Recognition of a tail completion protein by a nanobody

The target, a tail completion protein: MTLNQIISTIQSASESHKQVNKFIVGELDFTEENLKYYPLIWLVPNGFNFDTEGKKVTYNFMLMVLDRHFESQTNMIEVLSDTALILQDIITLCKRNTYQDDVFFSVNGNAEAIMDNKADILAGYGVEINVEVPYSESYCDIPL

The starting nanobody: EVQLVESGGGLVQAGGSLRLSCVASGIGASLFFAAWYRQPPGNERDWVATILSRYTYYADSVKGRFTVSRDNAKNTLYLQMNSLEPEDTATYYCWDASRLIWGQGTLVTVSS

Folding the sequences together gives this model.
């Protein structure tokens, strides 16, 4: 499974969630069109590492769920509660959708709250995730 | 009602440094989710750096040379630009991603 296929898996899981309105990845094209739609999922690739002993490649990402509220009756705790569940659901869907593909999703550390304390407009959660895939040793696939 | 005002641009020799500032003013002003963009003469506006909460992200062309930071007490976003190159010549814009508003820009000219 390539980096592009991993990103597509996360995108499909995110977009299948009924509460998710927008998914963005990589370069930060924060156009008005992309930022009108919340809850927003933002995936940032953070590189990869080799485990040649275990024949694995691990891709690292920051996965964020952000939501915005404009209603005076909606409090920040409700936004945090909702975005925490969306984050967990996306990871669960990623694991379910790849359980037969020798692909291993894991969380690295804690999910951390993202809160705008001054404007009280934006809140969510972010977490580092690791995606472990088999390291291909196929000599025949090398473009020589 | 929230307004962004950039400052700190000017003429600098290659290899030099500048610090840009963007001050947010108005009721509920914050730069919690904000970015720097730049527009080189005769070109499109390019992304430079983003700050969301404590997380910072950089375009590859500036990574290691530029640093974005925020002073919440002053509602001010900073861009520290080091090891400047002539290719960094542009008008630099502050952008509030929470409210989708732009500042007026500040011109940076890097001479060879």
């Amino acid at each position: 499974m390539t980096l592009n296929q991993i990103i597509s898996t996360i995108q499909s899981a995110s977009e299948s969630h009924k509460q998710v309105n927008k998914f963005i990845v990589g370069e930060l094209d924060f156009t008005e069109e992309n930022l009108k739609y919340y809850p927003l999922i933002w995936l940032v690739p953070n590189g990869f590492n080799f485990d040649t002993e275990g024949k694995k490649v691990t891709y690292n990402f920051m996965l964020m769920v952000l939501d915005r509220h404009f209603e005076s009756q909606t409090n920040m705790i409700e936004v945090l509660s909702d975005t925490a569940l969306i984050l967990q659901d996306i990871i669960t869907l990623c694991k379910r959708n790849t359980y037969q593909d020798d692909v291993f999703f894991s969380v690295n550390g804690n999910a951390e709250a993202i809160m705008d304390n001054k404007a009280d407009i934006l809140a969510g959660y972010g977490v580092e995730i690791n995606v472990e895939v088999p390291y291909s040793e196929s000599y025949c696939d090398i473009p020589l | 009602e929230v307004q962004l005002v950039e400052s700190g641009g000017g003429l600098v020799q290659a290899g030099g440094s500048l610090r840009l500032s963007c001050v947010a003013s108005g009721i509920g002003a914050s730069l919690f989710f904000a970015a720097w963009y730049r527009q080189p003469p005769g070109n499109e506006r390019d992304w430079v750096a983003t700050i969301l909460s404590r997380y910072t992200y950089y375009a590859d062309s500036v990574k290691g040379r530029f640093t974005v930071s925020r002073d919440n007490a002053k509602n001010t976003l900073y861009l520290q630009m080091n090891s400047l190159e002539p290719e960094d010549t542009a008008t630099y814009y502050c952008w509030d991603a929470s409210r989708l508003i732009w500042g007026q820009g500040t011109l940076v000219t890097v001479s060879s």

The site centres on hydrophobic strand residues of the target, including Trp42, Val44, Met62, Leu66, Ile114 and Leu122, with Phe30 and Leu35 contributed by a loop. It also holds the acidic Glu27, Glu32, Glu112, Asp116 and Asp120. At the outset, the binder's CDR2 covers Trp42 and its neighbours, CDR1 lies against Ile114 to Asp116, and CDR3 reaches Phe30, Leu35 and Ile121. Residues are numbered sequentially along each chain, not by an antibody scheme.

All structures and outcomes here come from computation, not from an assay. Each trial alters the parent, meaning the best binder so far.

Trial 1. The predicted status of p.Tyr57Ser is diminished affinity versus the parent. In CDR2, Tyr57 rests against target Trp42 and Val44, whereas serine only grazes Glu27 and Trp42. Contacts appear elsewhere, including a salt bridge from binder Lys63 to target Glu27, but apparently do not make up for the missing ring.

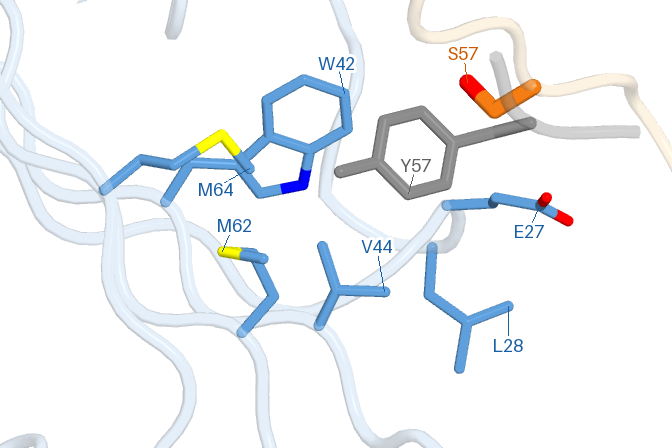
The p.Tyr57Ser substitution, with the old side chain gray, the new one orange, and target residues including Glu27, Trp42 and Val44 blue. Dashes in these pictures mark polar contacts in a single prediction; the description keeps to bonds found in a majority of the models.

Trial 2. Together, p.Tyr57Thr and p.Ser98Arg are expected to weaken the complex. In the parent, Tyr57 covers target Trp42 and Val44, and Ser98 in CDR3 makes a backbone hydrogen bond to target Arg68. The variant cannot be placed reliably on the target, so its contacts offer no explanation.

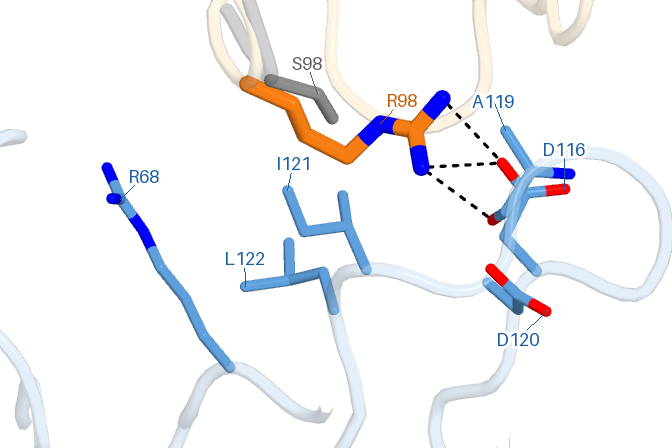
The p.Ser98Arg substitution, with target Arg68, Asp120 and Ile121.

Trial 3. The pair p.Ala29Tyr and p.Arg54Lys, compared with the parent, is predicted to enhance affinity. In CDR1, Tyr29 brushes target Lys118, where alanine has no lasting contact. In CDR2, Lys54 keeps the salt bridge that arginine makes with target Glu112. These small differences do not clearly explain the gain. Both substitutions are carried forward.

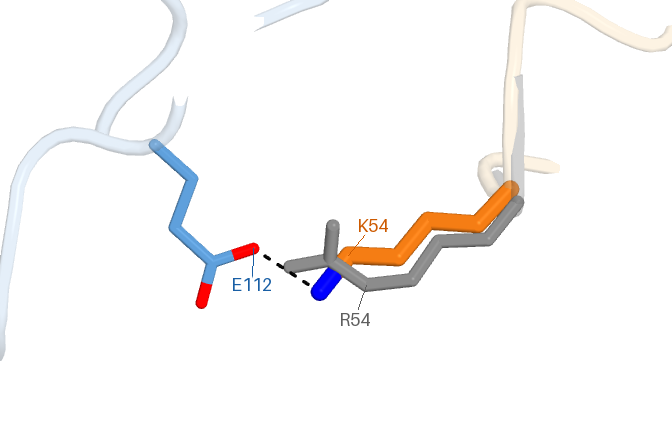
The p.Arg54Lys substitution, with target Glu112.

Trial 4. For p.Tyr29Phe with p.Lys54Leu, computed affinity is diminished versus the parent. Phe29 loses the light contact with target Lys118, and uncharged Leu54 cannot pair with target Glu112. Target Asp120 also loses its salt bridge to binder Arg99 and gains a like-charged neighbour in binder Asp96. Poorer charge matching is a plausible cause.

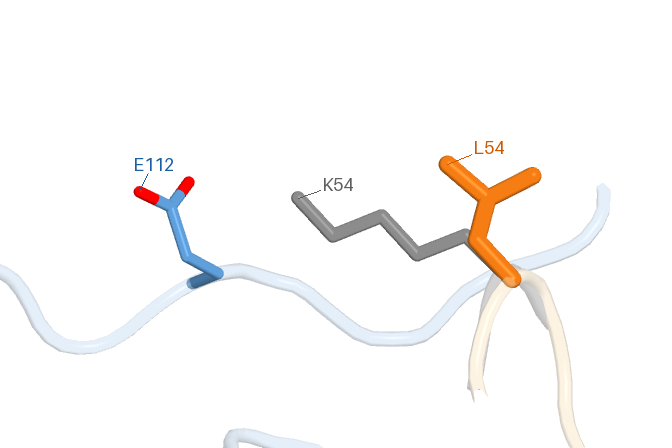
The p.Lys54Leu substitution, with target Glu112.

Trial 5. Combining p.Phe32Tyr and p.Tyr57His is expected to weaken the complex greatly. Phe32 in CDR1 touches target Ile114, Met115, Asp116 and Asp120, but tyrosine keeps only Ile114. The smaller, more polar His57 holds target Val44 and gives up Trp42. Binder Asn72 also loses its backbone hydrogen bond to target Lys118. Either substitution could be responsible.

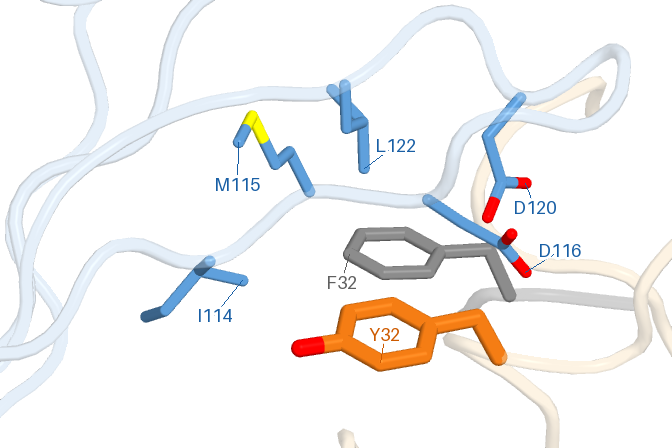
The p.Phe32Tyr substitution, with target Ile114, Met115, Asp116 and Asp120.

Trial 6. Relative to the parent, p.Phe32Ala with p.Thr50Ile is predicted to enhance affinity. Ala32 retains only target Asp116, while neighbouring binder Phe33 moves from target Phe30, Leu35 and Trp42 onto the vacated Ile114, Met115 and Asp120. In CDR2, Ile50 keeps threonine's contact with target Phe30 and adds Glu27 and Trp42. The two may cooperate, with isoleucine covering aromatic surface that Phe33 leaves. Both enter the parent.

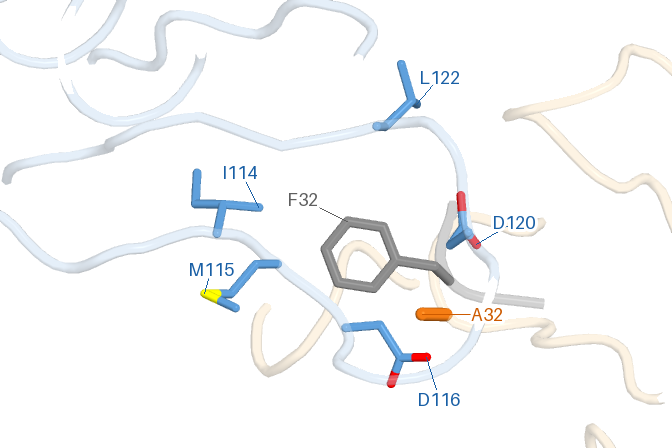
The p.Phe32Ala substitution, with target Ile114, Met115, Asp116 and Asp120.

Trial 7. The modelled status of p.Tyr57Ala with p.Ser98Ala is sharply diminished affinity. Ala57 still meets target Glu27 but no longer reaches Trp42 or Val44. Ala98 preserves the backbone bond to target Arg68 and the packing against Ile121 and Leu122, yet has no hydroxyl to bond with Asp120. Both losses probably contribute.

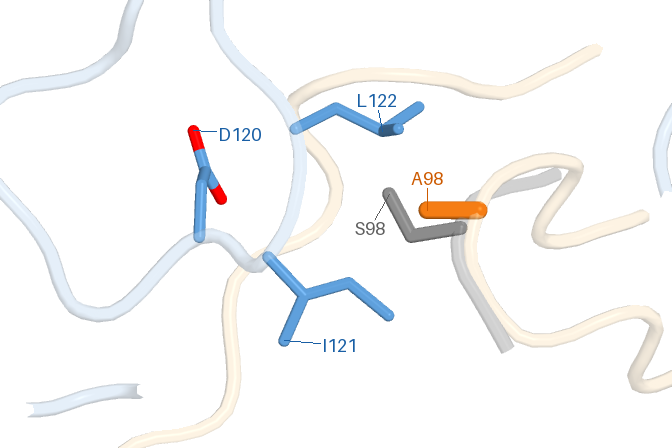
The p.Ser98Ala substitution, with target Asp120, Ile121 and Leu122.

Trial 8. Together, p.Phe33Leu and p.Tyr57Lys are expected to weaken the complex severely. Leu33 keeps target Leu122 but exchanges Ile114, Met115 and Asp120 for Phe30. Lys57 stays against target Glu27 and Val44 while losing Trp42, which suggests that a flexible, charged chain is a poor stand-in for the ring.

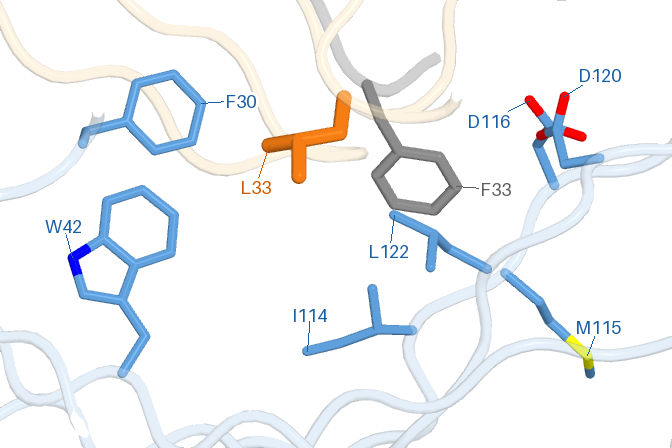
The p.Phe33Leu substitution, with target Phe30, Ile114, Met115 and Leu122.

Trial 9. On its own, p.Phe33Leu is predicted to reduce affinity compared with the parent. Leu33 again leaves target Ile114, Met115 and Asp120, and binder Leu52 and Ser53 lose contacts too. Leucine seems too small to cover the patch that phenylalanine spans. The decline is milder than in trial 8, implying that Lys57 carries its own cost.

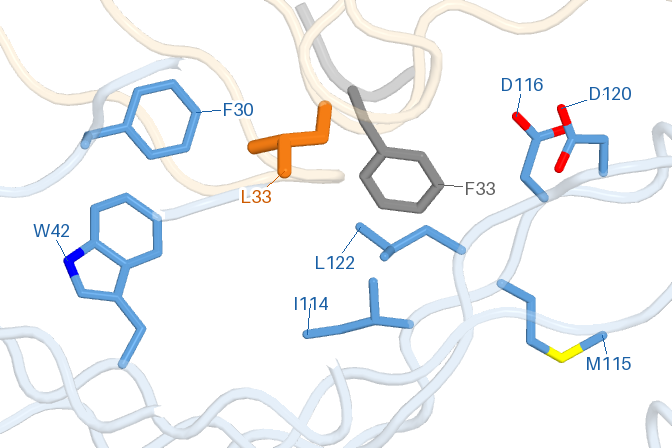
The p.Phe33Leu substitution, with target Ile114, Met115, Asp120 and Leu122.

Trial 10. For p.Leu52Gln with p.Leu100Tyr, predicted affinity falls far below the parent's. Leu52 in CDR2 sits among target Phe30, Trp42, Leu66 and Ile114, and Leu100 in CDR3 lies against target Glu32 and Lys36. No dependable arrangement emerges for the variant. A polar amide may suit the hydrophobic cluster badly, but the bulkier Tyr100 could also matter.

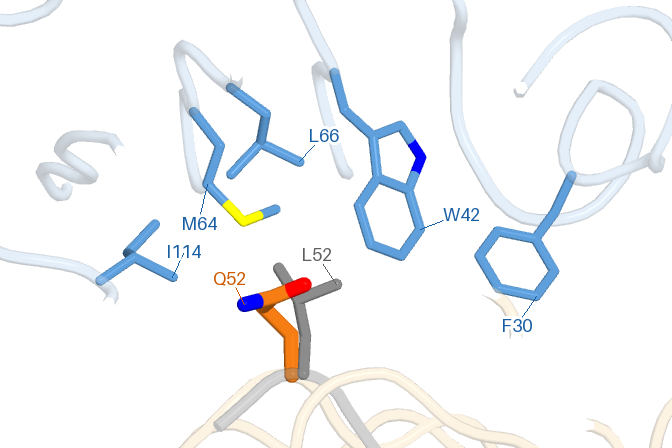
The p.Leu52Gln substitution, with target Phe30, Trp42, Leu66 and Ile114.

Trial 11. The single substitution p.Leu52Val is expected to strengthen the complex. Valine keeps target Phe30 and Trp42 while releasing Leu66 and Ile114, and target Met115 loses its contacts with binder Phe33 and Ser53. Lost contacts do not explain a gain, though a compact, beta-branched side chain may fit beside the two rings with less strain. Val52 is carried forward.

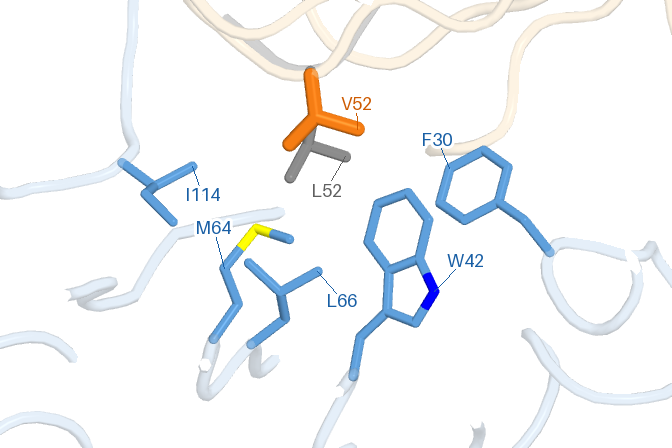
The p.Leu52Val substitution, with target Phe30, Trp42, Leu66 and Ile114.

Trial 12. Compared with the parent, p.Val52Thr with p.Tyr57His is predicted to reduce affinity greatly. Both original side chains touch target Trp42, with Val52 also meeting Phe30, and Tyr57 meeting Glu27 and Val44. The variant's placement is too uncertain to assign contacts, but added polarity around the tryptophan is a possible cause.

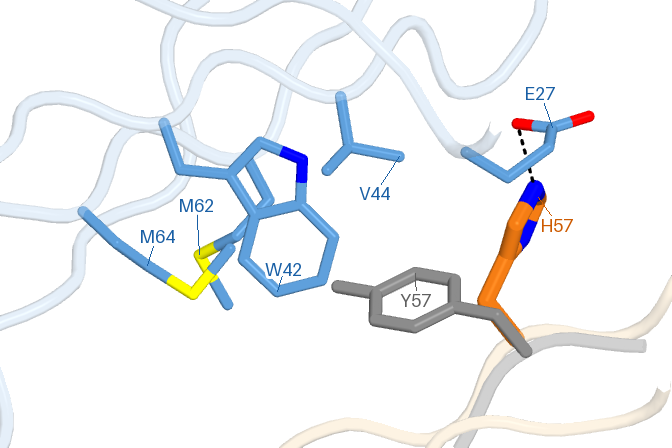
The p.Tyr57His substitution, with target Glu27, Trp42 and Val44.

Trial 13. The computed status of p.Val52Leu with p.Lys54Asp is diminished affinity. Leu52 regains target Leu66 and Ile114, although trial 11 favors valine despite those contacts. Asp54 loses the salt bridge to target Glu112, whose charge it now shares. That loss probably hurts, but the return to leucine could account for the decline by itself.

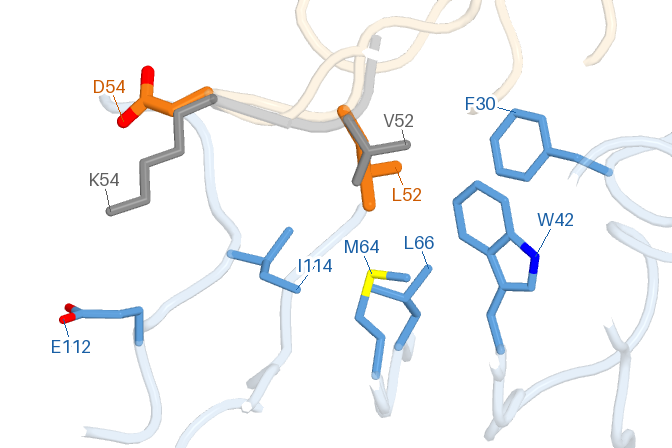
The p.Val52Leu and p.Lys54Asp substitutions, with target Phe30, Trp42, Leu66 and Glu112.

Trial 14. Combining p.Tyr55Phe and p.Tyr57Asn is expected to weaken the complex greatly. In CDR2, Phe55 keeps target Met62 but trades Ile114 for Val44. Asn57 hydrogen-bonds to target Glu27 and leaves Trp42 and Val44, while target Asp120 loses binder Phe33 and Ser98. The new polar bond seems a poor exchange, although neither substitution is tested alone.

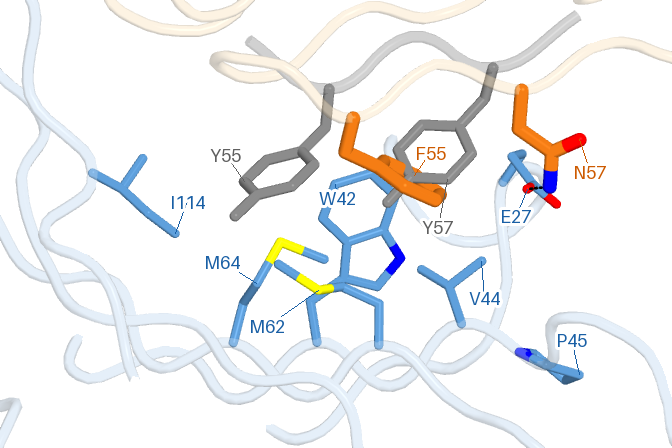
The p.Tyr55Phe and p.Tyr57Asn substitutions, with target Glu27, Trp42, Val44 and Met62.

Trial 15. Relative to the parent, p.Ile50Val with p.Tyr55Arg is predicted to reduce affinity sharply. The shorter Val50 keeps target Phe30 but loses Glu27, and Arg55 keeps target Met62 but loses Ile114. The salt bridge from binder Lys54 to target Glu112 disappears, as do contacts with target Asp120, suggesting a disturbance that spreads beyond the substituted positions.

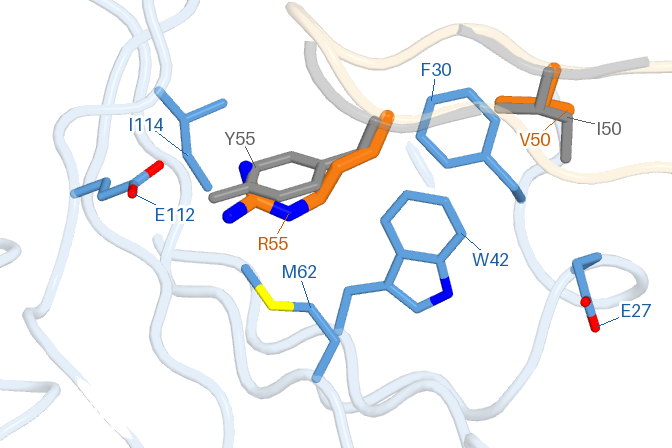
The p.Ile50Val and p.Tyr55Arg substitutions, with target Glu27, Phe30, Met62 and Ile114.

The best design comes from trial 11 and carries p.Ala29Tyr, p.Phe32Ala, p.Thr50Ile, p.Leu52Val and p.Arg54Lys. Its interface is modelled with confidence, and it is predicted to bind far better than the starting nanobody.

Its sequence: EVQLVESGGGLVQAGGSLRLSCVASGIGYSLAFAAWYRQPPGNERDWVAIIVSKYTYYADSVKGRFTVSRDNAKNTLYLQMNSLEPEDTATYYCWDASRLIWGQGTLVTVSS

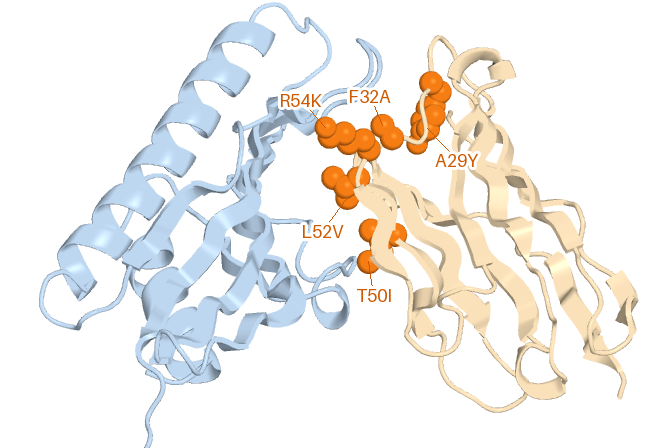
The final complex, with the target pale blue, the binder pale orange, and side chains that differ from the start as orange spheres.

For this target, the predictions favor a hydrophobic CDR2 fitted around target Phe30 and Trp42. Binder position 50 suits isoleucine, position 52 prefers compact valine to leucine, and position 57 calls for a tyrosine across target Trp42 and Val44. Binder Tyr55 extends the cover to target Met62 and Ile114. In CDR1, Phe33 lies over target Ile114 and Leu122, with a small alanine beside it at position 32.

Around this core, the favored design meets the target's acids with complementary partners: binder Lys54 pairs with Glu112, binder Arg70 with Asp116, and binder Ser98 with Asp120. The predictions argue most directly against replacing Tyr57, since every variant that does so fares worse, and against shrinking Phe33 to leucine. On the weaker evidence of paired substitutions, they also discourage polar side chains at position 52, changes to Tyr55 or Ser98, and loss of the positive charge at position 54.